Q: How does a nanobody grip a surface where aromatic rings lie among acidic and basic side chains, so that covering the greasy parts also means accommodating charges? The target is the small subunit of bacterial 3-isopropylmalate dehydratase.

Target sequence: MQKFDKLEGVAAPMDIINIDTDMIIPKQFLKTIKRSGLGKSLFFEMRYTNEGDENAEFILNKQAYRSAQILVAGDNFGCGSSREHAPWALLDYGIRCVISTSFADIFYNNCFKNGILPIKVTPEQRDALLADRSRH

Starting nanobody: EVKLVESGGGLVQPGGSLRLSCAASGFSVGRVVMGWYRQTPGKQRDLVADIQGNGNTDYGDSVKGRFTISRDNTKNTVYLQMNSLKPEDTAVYYCARELFLKEGVYYYWGQGTQVTVSS

Computed backbone of the complex, before any changes:
Amino acid sequence: MQKFDKLEGVAAPMDIINIDTDMIIPKQFLKTIKRSGLGKSLFFEMRYTNEGDENAEFILNKQAYRSAQILVAGDNFGCGSSREHAPWALLDYGIRCVISTSFADIFYNNCFKNGILPIKVTPEQRDALLADRSRH
Amino acid sequence: EVKLVESGGGLVQPGGSLRLSCAASGFSVGRVVMGWYRQTPGKQRDLVADIQGNGNTDYGDSVKGRFTISRDNTKNTVYLQMNSLKPEDTAVYYCARELFLKEGVYYYWGQGTQVTVSS
Repeated sequence: MQKFDKLEGVAAPMDIINIDTDMIIPKQFLKTIKRSGLGKSLFFEMRYTNEGDENAEFILNKQAYRSAQILVAGDNFGCGSSREHAPWALLDYGIRCVISTSFADIFYNNCFKNGILPIKVTPEQRDALLADRSRH
Repeated sequence: EVKLVESGGGLVQPGGSLRLSCAASGFSVGRVVMGWYRQTPGKQRDLVADIQGNGNTDYGDSVKGRFTISRDNTKNTVYLQMNSLKPEDTAVYYCARELFLKEGVYYYWGQGTQVTVSS
């Protein structure tokens, strides 16, 4: 288990509820991409256009958030299947911390096992973080 | 149109170094996953290294620590610095733009450049 002393970095606002494990890492890439390369397909359907280019509207592709290490998400992050590949993809991409009002229990535990810090906050705290995009 | 042009291959002695270049046109290398692959006769192309839009890199196990992928977005060019070369690194090296489509992972390939490591 990795030790978390202090986390600083760019926080990307991803105000979407029910981000499930298929949204985080679609299963069709698991047999083709090794664990160390899963970050390439992170958030595939939102991240890439049908032509395979980066989708300019996706928050992590915007200039301000290309180096983001923190996600500020809506409710129930990591729902759906108990796929441990989801925290693996997040970590490989460079995400170290996910902030949400709630997490699916298995996803929450898988994050700790894999060096992603899942932080639960109140809805008020989450809304404040989403409103202040310059906060570290 | 998408175009990838590799250069920098050649003959080098074991322990030597080479730097491969891939000049891209028709798209921005900083906005896609770019990679280097290599192929020996009769085998599939193997990942050597790739670099994501955010700058994160991945390497094949046999080259980790010896090869470094990088890019220069202003020149729209991707590089592969190859150090401590071994005879088993002999292959045709291909620059690739990696496409993540619903049906799977697909590639635009360059023409390839030969690297030969031999005494």

A: Each step tests substitutions against the parent sequence, the best design so far. All structures and binding outcomes are computational estimates, not measurements. Numbering runs sequentially along each chain, without an antibody scheme.

Q: Does L101→Y, in CDR3, raise, lower or preserve binding?

A: It lowers predicted binding. Leucine only grazes the target's F29, F44 and the loop around N50. Tyrosine may be too bulky there, but the variant has no reliable modelled placement to confirm that.

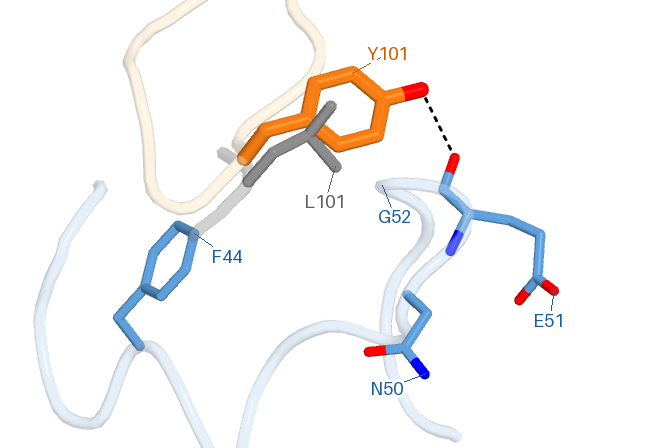
L101→Y beside target F44, N50, E51 and G52, with the old side chain gray, the new one orange and target residues blue. Here and below, any dashes link polar atoms that lie close in one sampled model; a bond that most other predictions lack is treated as absent in the text.

Q: Would ordering V32→A, in CDR1, give me a better binder?

A: Yes, a better one by prediction, and it becomes the parent sequence. Valine rests against target D53, whereas alanine has no steady partner. The binder's E98 loses its salt bridge to target K40, but its D58 gains one, its K102 pairs with target E45, and its V33 meets target Y48. Trimming a greasy group beside a carboxylate may let the loops resettle.

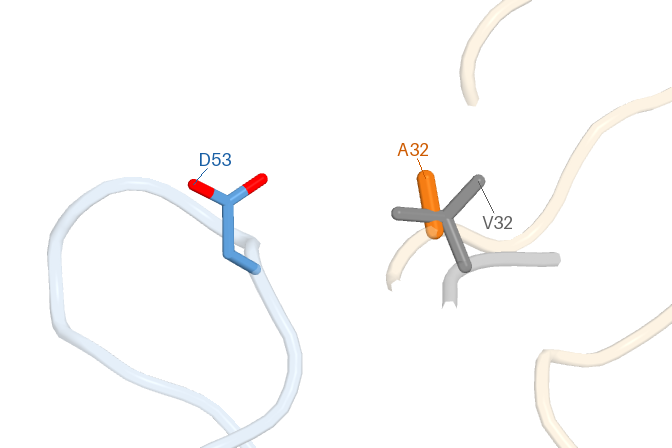
V32→A beside target D53.

Q: What does Q52→I, in CDR2, do to complex formation?

A: Complex formation is predicted to be disfavoured. Isoleucine keeps contact with target K40 and reaches Y93, but cannot make glutamine's hydrogen bond to target R47. The binder's D58 and K102 also lose their salt bridges, so the amide may help position the interface.

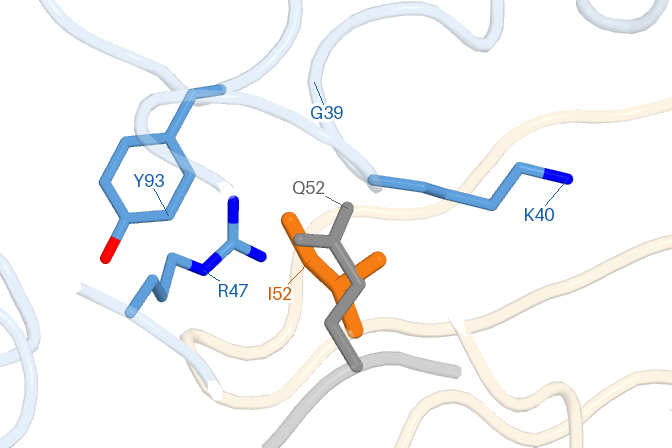
Q52→I among target G39, K40, R47 and Y93.

Q: After N54→D in CDR2 and L101→T, how well does it bind?

A: Probably far less well. N54 lies against target R66 and Y93, while L101 brushes target F29 and F44. The variant finds no dependable position, and neither substitution can be singled out.

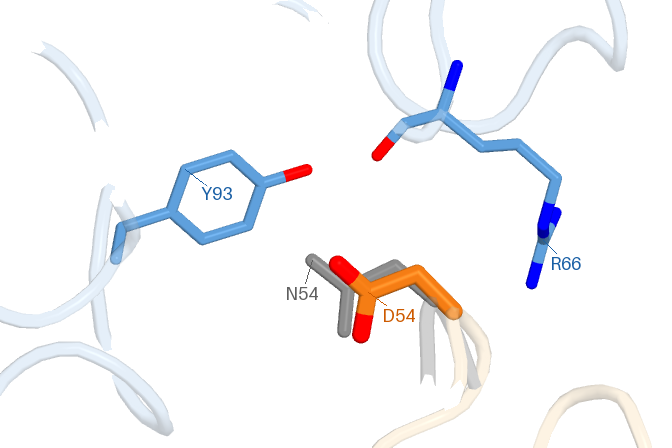
N54→D, laid onto the parent sequence's pose, near target R66 and Y93.

Q: Do G30→H in CDR1 and R97→T in CDR3 raise, lower or preserve binding?

A: They lower it sharply in the prediction, leaving the placement uncertain. G30 hardly meets the target, but R97 forms a salt bridge with target D53 and a hydrogen bond to E51's backbone. Losing that charge and reach is a plausible cause, though histidine may contribute.

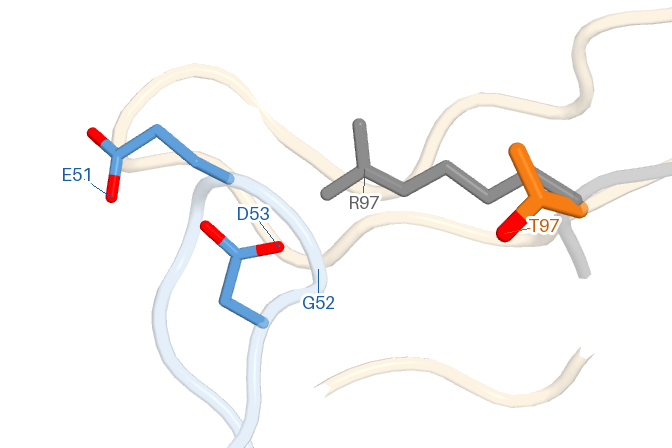
R97→T, laid onto the parent sequence's pose, near target E51, G52 and D53.

Q: Would N54→Q with F100→Y, in CDR3, give me a better binder?

A: No, it is expected to be much worse. F100 nestles among target F29, I33, K40, S41 and Y48, where a hydroxyl may be hard to accommodate. Glutamine also lengthens the side chain facing target R66 and Y93. No trustworthy arrangement emerges to separate these effects.

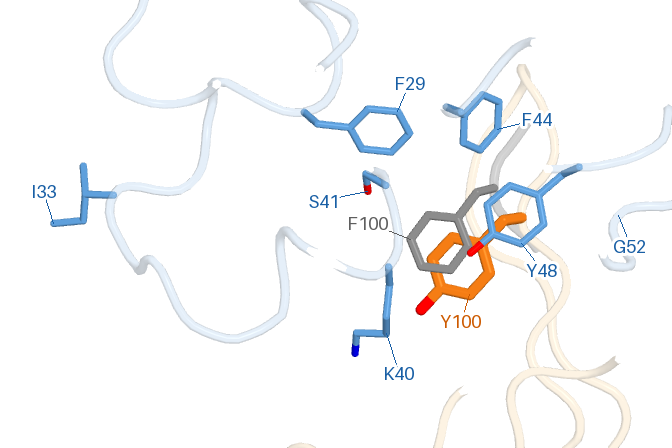
F100→Y among target F29, I33, K40, S41, F44 and Y48.

Q: How do F27→N in CDR1 and N56→Y in CDR2 affect complex formation?

A: It is predicted to be strongly disfavoured, with no settled pose. Tyrosine replaces an amide that hydrogen-bonds to the backbone of target Y93. F27 only skims target D53, but might support its own loop, so either loss could matter.

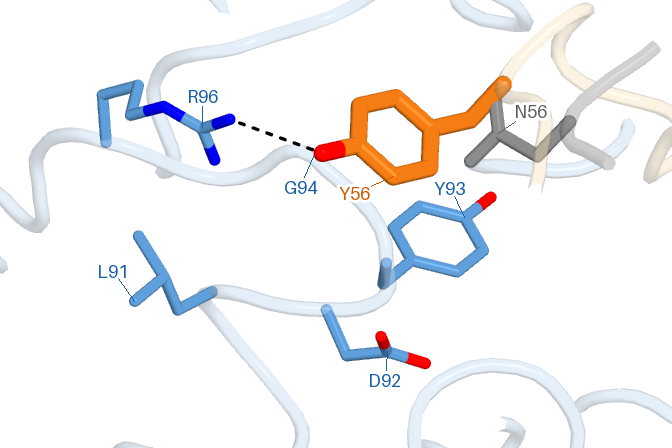
N56→Y near target D92, Y93 and G94.

Q: After G30→S and R97→K, how well does it bind?

A: Probably better, and both enter the parent sequence. Serine, like glycine, only brushes target E54 and R66. Lysine keeps arginine's bonds to target E51 and D53 and adds contact with G52. Nearby, binder L99 meets target E51, while binder L101 rests on target N50 and bonds through its backbone to Q28. Lysine may seat CDR3 more closely, though serine's share is unknown.

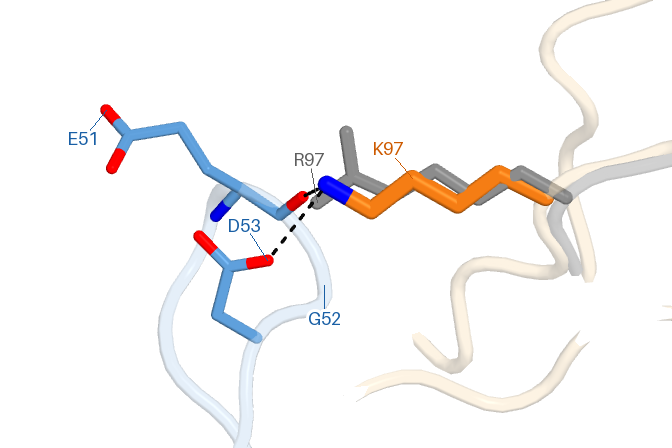
R97→K beside target E51, G52 and D53.

Q: Do K97→R and L101→Y raise, lower or preserve binding?

A: They greatly lower predicted binding. Both alter residues that lie along the target's N50 to D53 loop. Larger side chains may crowd it, but the new contacts cannot be assigned reliably.

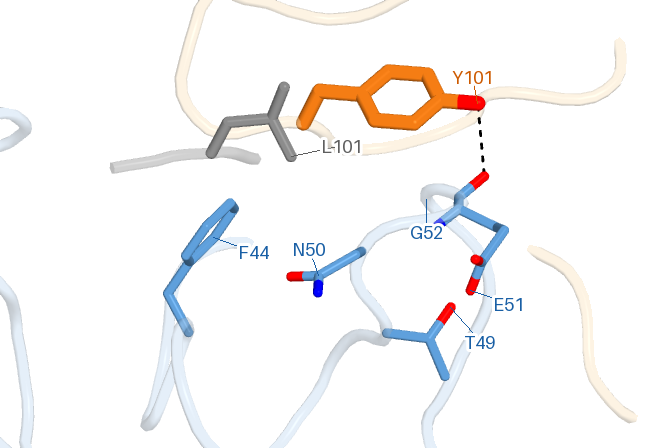
L101→Y near target F44, T49, N50 and E51.

Q: Would ordering R31→L, in CDR1, with N54→E get me a better binder?

A: No, a far worse one is predicted. R31 lies against target E54, their backbones hydrogen-bonded, and binder N54 lightly touches that same glutamate. Removing a positive charge and adding a negative one there could be unfavourable, though no convincing complex shows it.

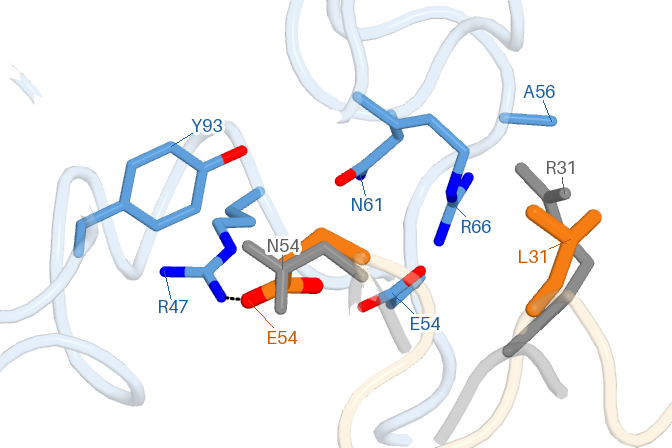
R31→L and N54→E near target R47, E54, R66 and Y93.

Q: What happens to complex formation with S30→G and L101→Y?

A: It is predicted to be heavily disfavoured, and the pose is unresolved. S30 makes only glancing contact, whereas L101 engages target Q28 and N50. Tyrosine is the likelier cause, since it also hurts on its own.

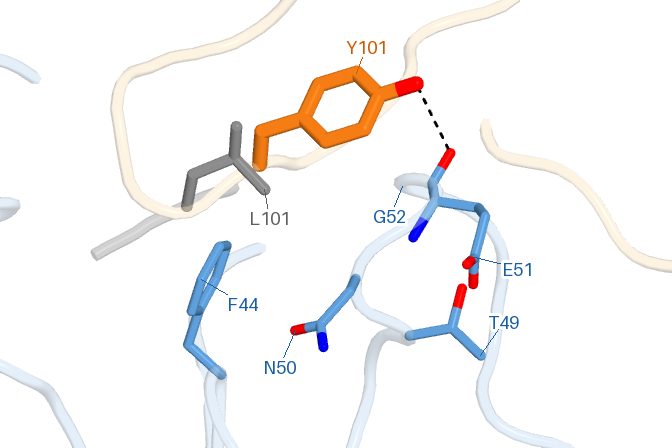
L101→Y beside target F44, N50, E51 and G52.

Q: After D58→N in CDR2 and V105→I in CDR3, how well does it bind?

A: Probably better, and the parent sequence takes both. Asparagine gives up the salt bridge to target K40, keeps a hydrogen bond to S36 and settles against G37. Isoleucine extends valine's contact with target F29 to T32 and I33. Binder E98 regains its pairing with target K40, while binder L101 loses its backbone bond. Broader nonpolar contact, rearranged charges or both could explain the gain.

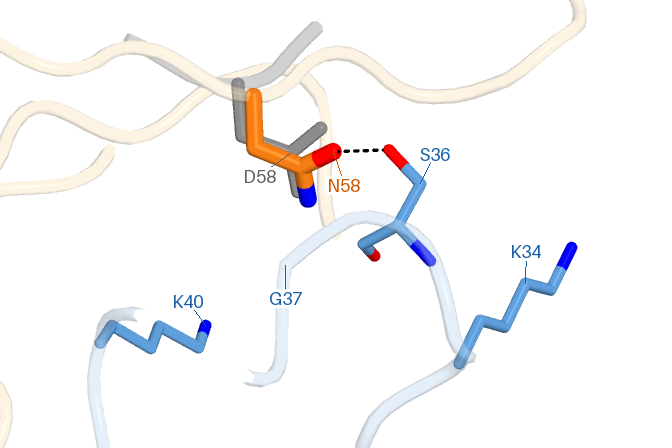
D58→N among target K34, S36, G37 and K40.

Q: Do K97→R and L101→G raise, lower or preserve binding?

A: They lower modelled binding steeply, with no clear placement. Glycine removes the side chain touching target N50 and may loosen CDR3, while arginine may fit less neatly than lysine against target G52.

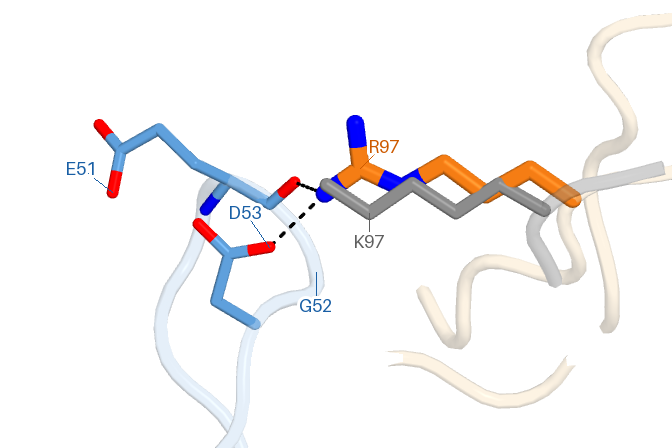
K97→R beside target E51, G52 and D53.

Q: Would E98→Q, in CDR3, give me a better binder?

A: No, the prediction is much worse, with no credible pose. Glutamine has nearly glutamate's shape but lacks the charge that pairs with target K40. An earlier step improves despite losing this bridge, so the charge may matter especially now that binder position 58 is neutral.

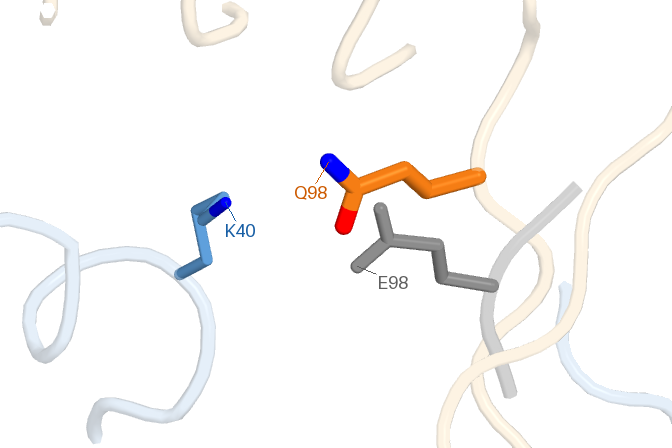
E98→Q beside target K40.

Q: How does complex formation respond to K97→R with F100→Y?

A: It is predicted to be strongly disfavoured. Arginine keeps the salt bridge to target D53 but loses E51 and G52. Tyrosine gains a hydrogen bond to target K40 but loses F44. The binder's N58, L99 and L101 shed contacts too, and its R71 approaches the like-charged target R66. The new bond apparently cannot offset a poorer overall fit.

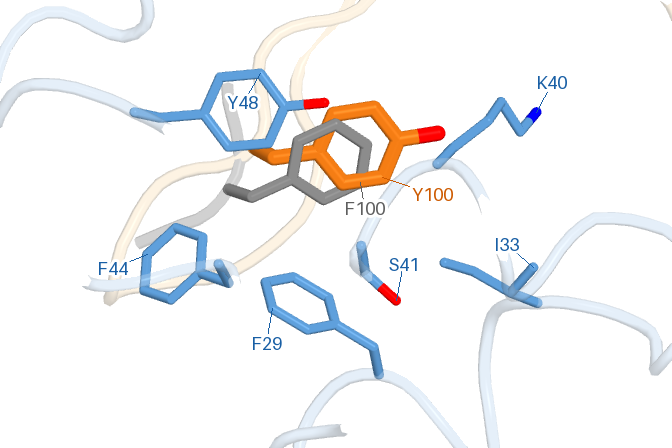
F100→Y among target F29, K40, S41, F44 and Y48.

Q: After N58→Y, how well does it bind?

A: Probably far less well. Asparagine fits closely against target S36 and G37, hydrogen-bonding to the serine. A large ring probably lacks room there, although the variant's position is too uncertain to tell.

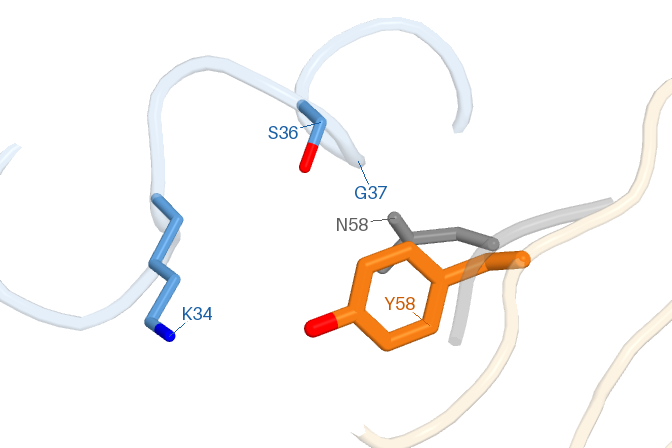
N58→Y near target K34, S36 and G37.

Q: Do G53→A in CDR2 and L99→F in CDR3 raise, lower or preserve binding?

A: They lower computed binding greatly, and no reliable complex emerges. G53's backbone bonds to target R66, and L99 lies over target E51 and G52. A methyl group could distort the turn, or the ring could crowd the target loop.

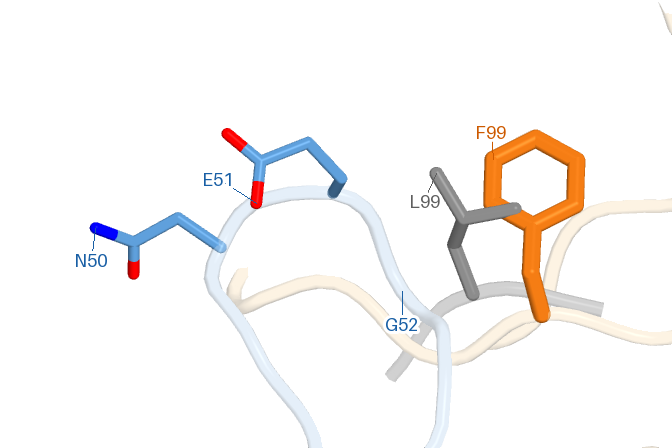
L99→F beside target N50, E51 and G52.

Q: Which design comes out best overall?

A: The one carrying G30→S, V32→A, D58→N, R97→K and V105→I. Its predicted binding is far better than the start's, with moderate confidence in the interface.

Its sequence: EVKLVESGGGLVQPGGSLRLSCAASGFSVSRAVMGWYRQTPGKQRDLVADIQGNGNTNYGDSVKGRFTISRDNTKNTVYLQMNSLKPEDTAVYYCAKELFLKEGIYYYWGQGTQVTVSS

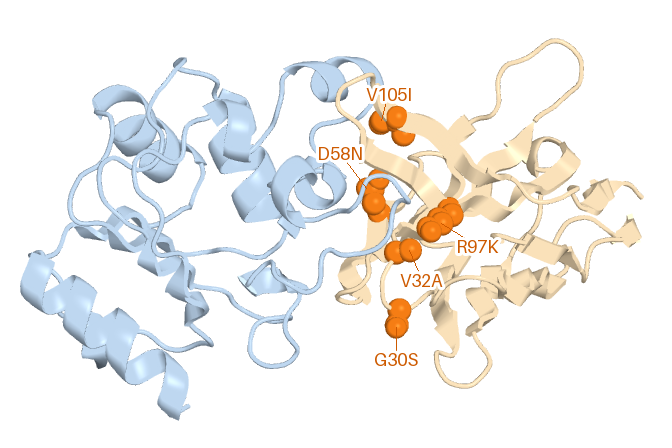
The final complex, with the target pale blue, the binder pale orange and side chains that differ from the start as orange spheres.

Q: So what does this target want from a binder?

A: The predictions favour nonpolar side chains on the patch around target F29, with phenylalanine at binder position 100 and isoleucine at 105. Along the target's N50 to D53 loop, they favour lysine at 97 and leucines at 99 and 101. Target K40 is met by the binder's acidic D50 and E98. CDR2 supplies hydrogen bonds through amides at 52, 56 and 58 and the backbone of G53, while position 32 does better small.

Single substitutions argue against tyrosine at 58 or 101, isoleucine at 52 and a neutral amide at 98. Paired substitutions, which are less conclusive, also warn against a hydroxyl on the ring at 100, extra bulk at 53, 56 or 99, and losing the positive charge at 31 or 97.